An antibody Fv modelled against a Beijerinckiaceae acylphosphatase

The target, an acylphosphatase from Beijerinckiaceae: MSERALHVRVTGRVQGVNYRNFTVTAARGLAVEGWVRNCEDGSVEAALRGPGQALSDLIGIMRKGPPQGQVDDLEVRSADHGAAAEPPRDAYVF

The starting antibody Fv: VH: EVQLVQSGAEVKKPGSSVKVSCKASGYTFTDNDMHWVRQAPGQGLEWIGYIDPESGETKYAQKFQGRVTLTSDKSTSTAYMELSSLRSEDTAVYYCARALIYSGALDVWGQGTTVTVSS VL: DIQMTQSPSSLSASVGDRVTITCRASEHTKGALSWYQQKPGKVPKLLIYNTIFEQEGVPSRFSGSGSGTDFTLTISSLQPEDVATYYCQHSNNYPYTFGQGTRLEIK

Predicted structure:
Amino acid sequence: MSERALHVRVTGRVQGVNYRNFTVTAARGLAVEGWVRNCEDGSVEAALRGPGQALSDLIGIMRKGPPQGQVDDLEVRSADHGAAAEPPRDAYVF
Amino acid sequence: EVQLVQSGAEVKKPGSSVKVSCKASGYTFTDNDMHWVRQAPGQGLEWIGYIDPESGETKYAQKFQGRVTLTSDKSTSTAYMELSSLRSEDTAVYYCARALIYSGALDVWGQGTTVTVSS
Amino acid sequence: DIQMTQSPSSLSASVGDRVTITCRASEHTKGALSWYQQKPGKVPKLLIYNTIFEQEGVPSRFSGSGSGTDFTLTISSLQPEDVATYYCQHSNNYPYTFGQGTRLEIK
């Protein structure tokens, strides 16, 4: 499976509920690299790279989210040309 | 290779029951939910329900509630669908399909079992 | 239950054409959206899952996109072997309903 780069945006009650650490733990367990951060509009965003199967598994885990949170929607887009961008300063890197 | 092999075609009279088997091979049977989907002649796909082979948990579409029973046998890696009180509109091809754990997508399908209900 | 509505119900296109099929859900799916191909006389085959992921062995001309309630399957350059009916399905919650299908033919 070829390596892919993705951008994910998650909306709902996803800040202040341990969502970023939840995502970091899952990503490391799947050997997915990237970053995750809280956005000013209350959403969470992530940039992910890794094998397609591992990324798809991580998307499913992120859709469920941590027990303290509630995911209302999750958007996934390819980030093929944007993969070189530096992690934001406030991101959790993994 | 992951395979789902279903029992053969059935011809049934209205009011009777049918039981379709689906034997899994090439993976650990209890790792994935097994779903059932049907397709009437010339029509689209219709979700019937699923079974978790590990726990025996089932869910059914409302339309089939009370008429369908999904079961499985871990020792033979086989799932079963029983549909009772058959009517002519139950004439269809019935598929079993394995669901991916995280996405719920149906990645492997059985070959289908044609059930014909006629008087 | 989430209702899935596909557009168009059928279409005819030439080899090499870019083909777009859409799927609209009555409620958000959280990206849990799959596409299936069913060729005449064959069983359905998974093409795309989690909105954008191609199943192993699926040609690169197939791609998926979308979010929330609006999703698209694209065939970048139609081939003769792509004659089939295409179905979307959500897997966000039970029941896992299918769209009504889109029949694709070659002119």
């Amino acid at each position: 499976m070829s390596e892919r780069a993705l951008h994910v945006r998650v909306t709902g009650r996803v800040q202040g509920v341990n969502y970023r650490n939840f995502t970091v733990t899952a990503a490391r367990g799947l050997a997915v690299e990237g970053w995750v951060r809280n956005c000013e509009d209350g959403s969470v965003e992530a940039a992910l790279r890794g094998p397609g199967q591992a990324l798809s598994d991580l998307i499913g885990i992120m859709r469920k989210g941590p027990p303290q949170g509630q995911v209302d929607d999750l958007e996934v887009r390819s980030a093929d040309h944007g993969a070189a961008a530096e992690p934001p300063r406030d991101a959790y890197v993994f | 290779e992951v395979q789902l092999v279903q029992s053969g075609a059935e011809v049934k009279k209205p009011g009777s029951s049918v039981k379709v088997s689906c034997k899994a091979s090439g993976y650990t049977f209890t790792d994935n939910d097994m779903h059932w989907v049907r397709q009437a002649p010339g029509q689209g796909l219709e979700w019937i329900g699923y079974i978790d082979p590990e726990s025996g948990e089932t869910k059914y579409a409302q339309k089939f509630q009370g008429r369908v029973t999904l079961t499985s046998d871990k020792s033979t890696s086989t799932a079963y669908m029983e549909l009772s009180s058959l009517r002519s509109e139950d004439t269809a091809v019935y598929y079993c399909a394995r669901a991916l754990i995280y996405s719920g997508a149906l990645d492997v399908w059985g070959q289908g079992t044609t059930v014909t209900v006629s008087s | 239950d989430i209702q899935m509505t596909q557009s168009p119900s059928s279409l005819s296109a030439s080899v090499g054409d870019r083909v777009t099929i859409t799927c609209r859900a009555s409620e958000h799916t959280k990206g849990a959206l799959s596409w299936y191909q069913q060729k005449p006389g064959k069983v359905p085959k998974l093409l795309i899952y989690n909105t954008i992921f191609e199943q192993e062995g699926v040609p690169s001309r197939f791609s998926g996109s979308g979010s929330g309630t609006d999703f698209t399957l694209t065939i970048s350059s139609l081939q003769p072997e792509d004659v089939a009916t295409y179905y979307c399905q959500h897997s966000n919650n039970y029941p896992y309903t299918f769209g009504q299908g889109t029949r694709l033919e070659i002119k």

The site comprised a target helix running from Gly52 to Arg63 and neighbouring strands bearing Arg4, Leu6 and Asp72 through Ser78. Antibody residues carry the prefix H: or L: for the heavy or light chain, numbered sequentially along each, while target residues have no prefix. Initially CDR-L1 lay near Arg63 and Asp73, CDR-L2 spanned helix and strands, and CDR-H3 touched the helix. Each variant was built on the running best and compared with it. All structures and outcomes here were computed, and none was checked by experiment.

The CDR-L1 edit L:A32P was predicted to be severely damaging. The methyl group of L:Ala32 had rested against Arg63, whereas the proline variant could not be placed reliably on the target. Proline restricts the backbone and removes its amide hydrogen, so it may have distorted the loop.

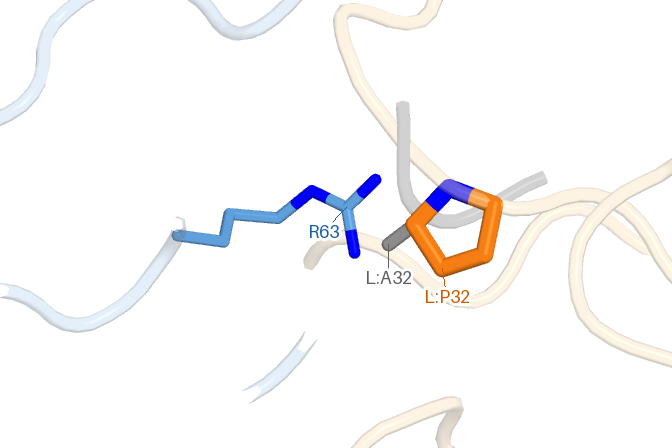
L:A32P beside Arg63, with the old side chain in gray, the new one in orange and target residues in blue. Throughout, dashed lines are the polar contacts of just the one model drawn; the text follows the consensus of the predictions, so the two can differ.

Together, L:I52Q and L:E54W in CDR-L2 were expected to reduce affinity sharply. L:Ile52 had lain against Val76 and Arg77 and hydrogen-bonded to Arg4 through its backbone, while L:Glu54 had formed a salt bridge with Arg4. No dependable binding geometry emerged for the variant. Losing either the nonpolar contact or the charge pair could have been responsible.

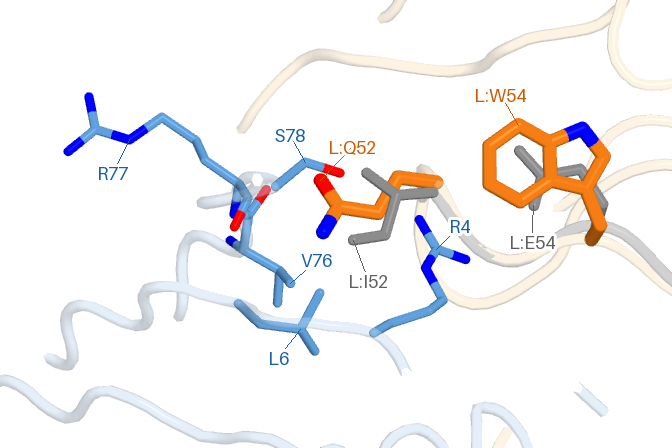
L:I52Q and L:E54W overlaid on the earlier design's pose, with Arg4, Leu6, Val76, Arg77 and Ser78.

L:A32E was predicted to destabilize the complex greatly. A glutamate near Arg63 might have offered a salt bridge in place of the alanine's contact, but the model found no convincing arrangement of the partners. Taken with the proline result, this suggested a closely fitted position with little tolerance for added bulk or altered shape.

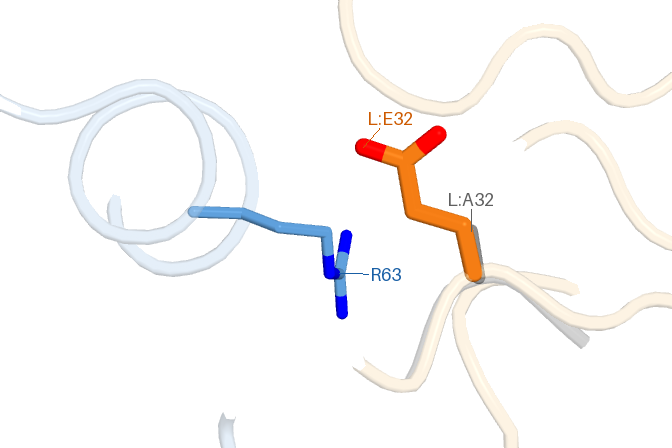
L:A32E next to Arg63.

The variant combining H:L106F and L:F53L was expected to be a stronger binder. Position H:106, in CDR-H3, made no lasting target contact with either side chain. L:Phe53 had touched Leu6, Gly52, Leu55, Ser56 and Ile59, and the leucine kept only Ser56. Elsewhere, H:Tyr102 gained contact with Gly60 and a backbone hydrogen bond to Arg63, the backbone of L:Gly68 switched its bond from Asp73 to Glu75, and L:Asn50 lost its bond to the Ser56 backbone. The antibody may have settled differently against the helix, though neither edit could be credited alone. Both were carried forward.

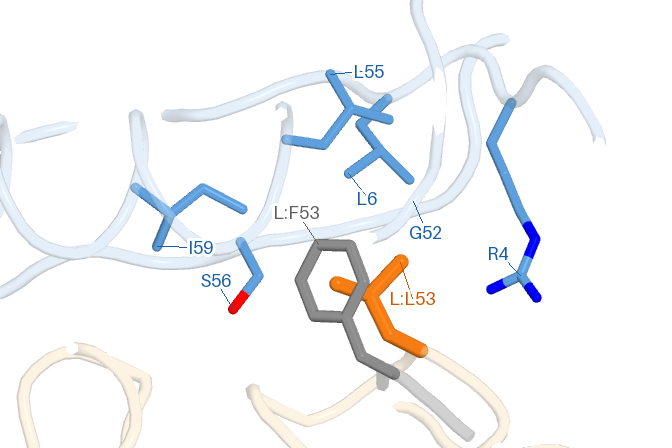
L:F53L among Arg4, Leu6, Gly52, Leu55, Ser56 and Ile59.

A reduction in affinity was expected from L:K30V. The long lysine in CDR-L1 had run past Arg63, Val71 and Asp72, donating a hydrogen bond to the Val71 backbone. Valine touched Asp73 and Leu74 instead, keeping the backbone bond to Arg63 but not that to Asp73. L:Asn92 acquired a bond to Arg63, while H:Tyr102 and L:Asn50 lost theirs. The reach and positive charge of lysine probably suited this acidic stretch better.

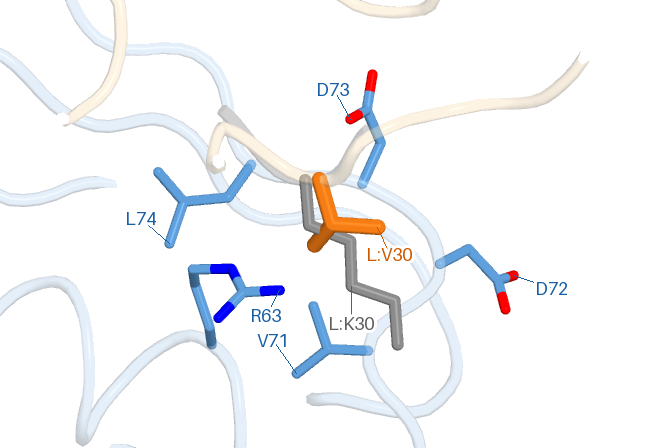
L:K30V with Arg63 and the segment from Val71 to Leu74.

H:S103D with L:L53M was predicted to be harmful. Aspartate at H:103, like serine, only grazed Ser56 and Arg63 and formed no salt bridge. Methionine exchanged the leucine's contact with Ser56 for Leu6 and Gly52. Hydrogen bonds from the H:Tyr102 backbone to Arg63 and from L:His28 to Asp73 disappeared, although L:Lys30 and L:Gly68 gained contacts with Asp73. The lost bonds may have mattered, but the two edits could not be separated.

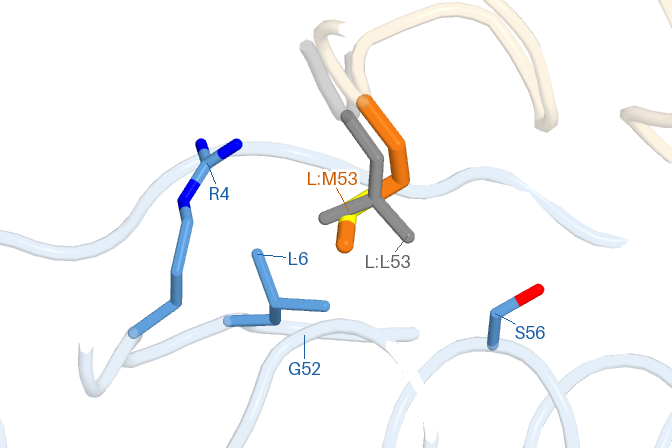
L:L53M near Arg4, Leu6, Gly52 and Ser56.

In CDR-L3, L:N92W was expected to give a much weaker binder. The asparagine had scarcely reached Arg63, and tryptophan lay against it, ordinarily a favorable pairing. However, L:Lys30 moved its hydrogen bond from the backbone of Val71 to that of Asp72, and L:Gly68 lost its bond to Glu75. The large ring may have gained its contact by displacing the neighbouring loops.

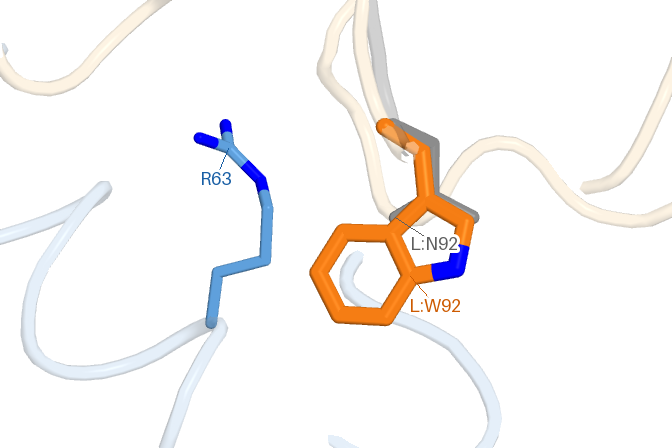
L:N92W alongside Arg63.

L:G31P was predicted to be highly damaging. In the running best, L:Gly31 of CDR-L1 shared a backbone-to-backbone hydrogen bond with Leu74, and with proline the binding geometry became uncertain. A rigid residue unable to donate a backbone hydrogen bond was plausibly a poor partner for the edge of a strand.

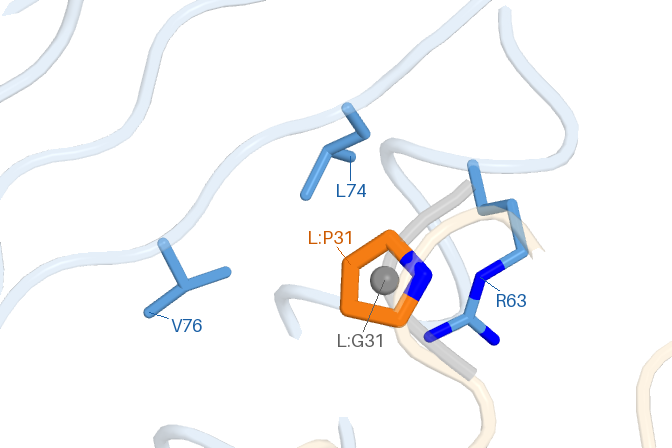
L:G31P with Arg63, Leu74 and Val76.

The edit L:G31L was predicted to destabilize the complex markedly. Leucine touched Leu74, Glu75 and Val76, but the backbone bond to Leu74 was gone. So were the bonds to Arg63 from L:Asn50 and the L:Lys30 backbone, and that from L:Gly68 to Glu75. The side chain seemed to act as a wedge, holding polar partners apart.

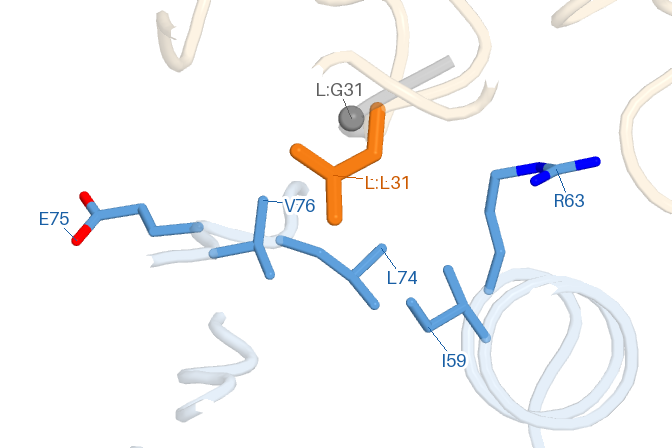
L:G31L among Ile59, Arg63, Leu74, Glu75 and Val76.

L:G31A was expected to enhance affinity. Alanine preserved the glycine's backbone bond with Leu74 and added a nonpolar contact with the same residue, while L:Lys30 came to rest against Asp73. A methyl group apparently filled a space too small for leucine without imposing the backbone constraints of proline. This variant became the running best.

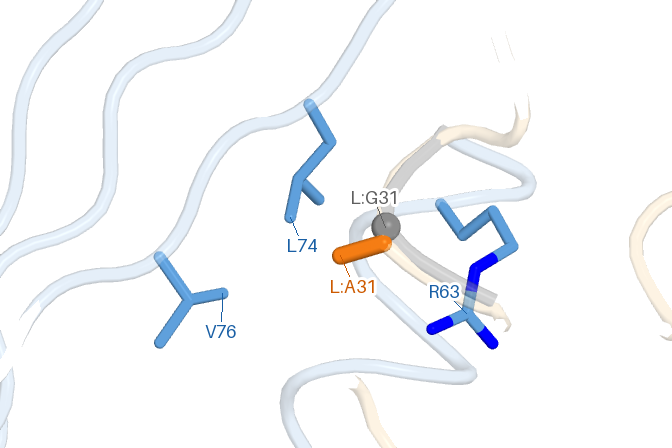
L:G31A with Arg63, Leu74 and Val76.

The pair L:Y49N and L:N50Y, at the junction of the framework and CDR-L2, was predicted to be harmful. At L:49, a ring contact with Ser56 became a hydrogen bond. At L:50, the asparagine's bonds to Ser56 and Arg63 gave way to a tyrosine that covered Ser56, Ile59, Gly60 and Arg63 and bonded to the Gly60 backbone. Arg63 gained a bond from L:Asn92, but lost its contacts with H:Tyr102 and L:Ala32 and lay close to the like charge of L:Lys30. This disturbance around the arginine may have outweighed the broader coverage of the helix.

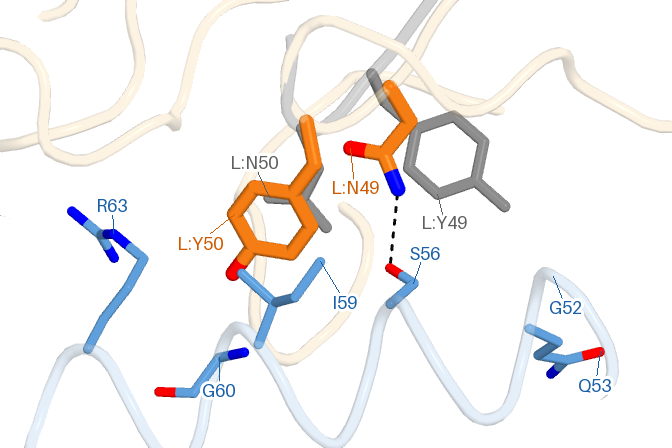
L:Y49N and L:N50Y with Gly52, Gln53, Ser56, Ile59, Gly60 and Arg63.

H:N32H was predicted to be harmless, with essentially no change. Neither asparagine nor histidine at this CDR-H1 position engaged the target consistently, which fitted the neutral outcome. The edit was not kept.

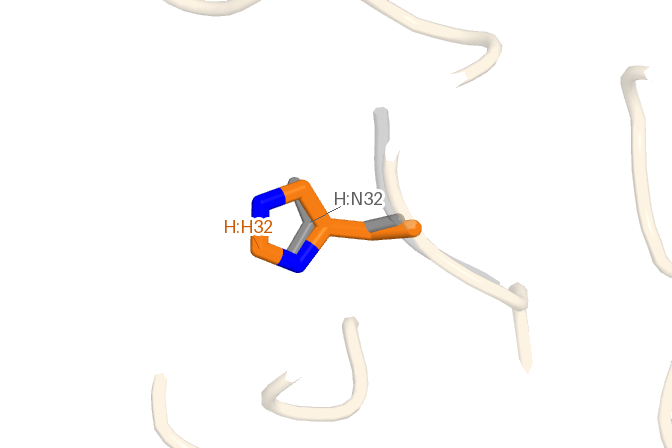
H:N32H, with no target residue close enough to be drawn.

In CDR-H3, H:Y102N and H:S103A were predicted to be tolerated, leaving the design about level with the running best. Asparagine gave up the tyrosine's contacts with Asp57, Gly60 and Ile61 but retained the backbone bond to Arg63. Alanine brushed Ser56, where serine had brushed both Ser56 and Arg63. The backbone at H:102 therefore seemed more important than the ring, unless the alanine offset a loss. Neither edit was retained.

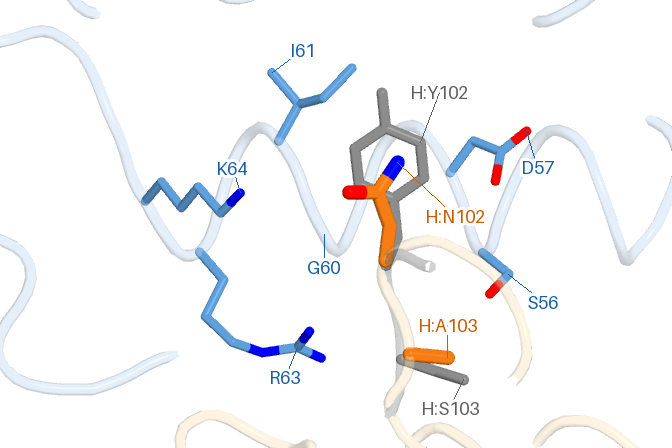
H:Y102N and H:S103A near Ser56, Asp57, Gly60, Ile61, Arg63 and Lys64.

A far weaker binder was expected from H:S103L with L:I52S. H:Ser103 had been only marginally in contact, whereas L:Ile52 had by then covered Leu6, Val76, Arg77 and Ser78 as well as bonding to Arg4 through its backbone. The variant could not be positioned with confidence. As with glutamine earlier, a polar replacement may have left this strand surface poorly covered, but crowding by the new leucine was also possible.

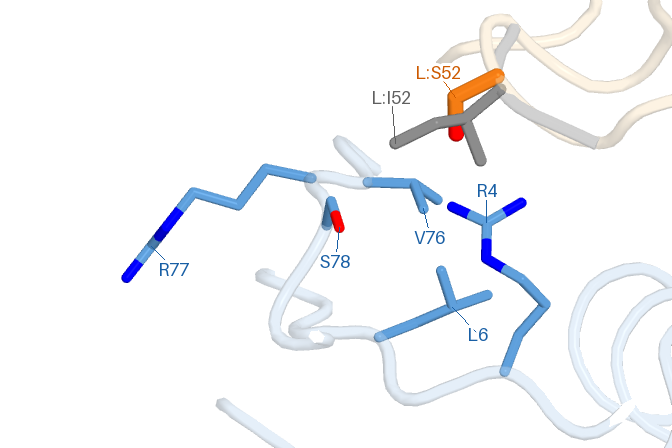
L:I52S overlaid on the earlier design's pose, with Arg4, Leu6, Val76, Arg77 and Ser78.

H:Y102H together with L:Q55H was predicted to be advantageous. Histidine at H:102 kept the tyrosine's contacts with Asp57 and Gly60 and its backbone bond to Arg63, but no longer reached Ile61. Position L:55, in CDR-L2, had no persistent target contact before or after. The contacts did not explain the gain, which could have come from either edit. Both were kept.

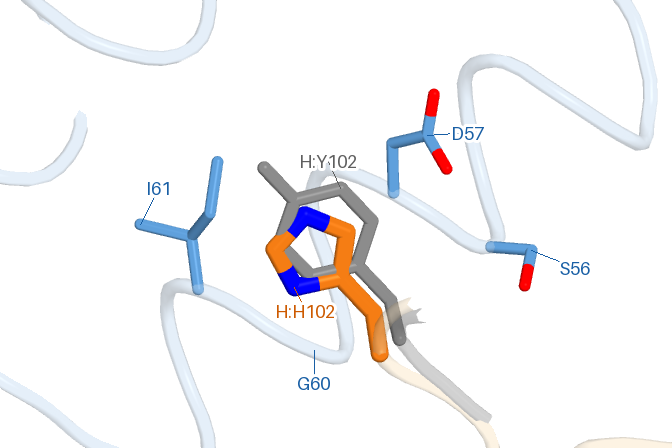
H:Y102H beside Ser56, Asp57, Gly60 and Ile61.

The best design overall thus carried H:Y102H, H:L106F, L:G31A, L:F53L and L:Q55H. It was expected to be a much stronger binder than the starting Fv, and its interface was modelled with confidence.

Its sequence: VH: EVQLVQSGAEVKKPGSSVKVSCKASGYTFTDNDMHWVRQAPGQGLEWIGYIDPESGETKYAQKFQGRVTLTSDKSTSTAYMELSSLRSEDTAVYYCARALIHSGAFDVWGQGTTVTVSS VL: DIQMTQSPSSLSASVGDRVTITCRASEHTKAALSWYQQKPGKVPKLLIYNTILEHEGVPSRFSGSGSGTDFTLTISSLQPEDVATYYCQHSNNYPYTFGQGTRLEIK

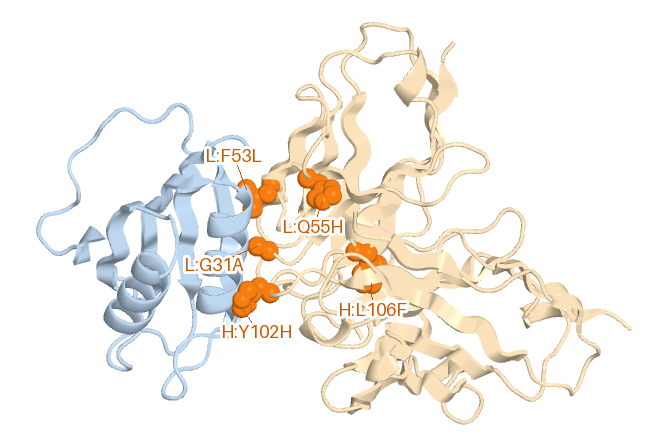
The whole final complex, with the target in pale blue, the antibody in pale orange and side chains that differ from the start as orange spheres.

The predictions favored a binder that held Arg63 and the strand from Asp72 to Val76 through closely fitted light-chain loops. In CDR-L1, this meant a long, positive lysine at L:30, alanine at L:31 to touch Leu74 while preserving the backbone bond, and alanine at L:32 against Arg63. The favored designs also kept L:Asn50 bonded to Ser56 and Arg63, nonpolar L:Ile52 on the strands, acidic L:Glu54 opposite Arg4 and leucine at L:53 against the helix, although these positions were only varied in paired edits. H:102 accepted several side chains while its backbone bond to Arg63 persisted.

The predictions disfavored proline at L:31 or L:32, leucine at L:31, glutamate at L:32, valine at L:30 and tryptophan at L:92, as well as the pairs that made L:52 polar or put tyrosine at L:50. Added contact was favored where it left the hydrogen bonds around Arg63 and the strand edge intact.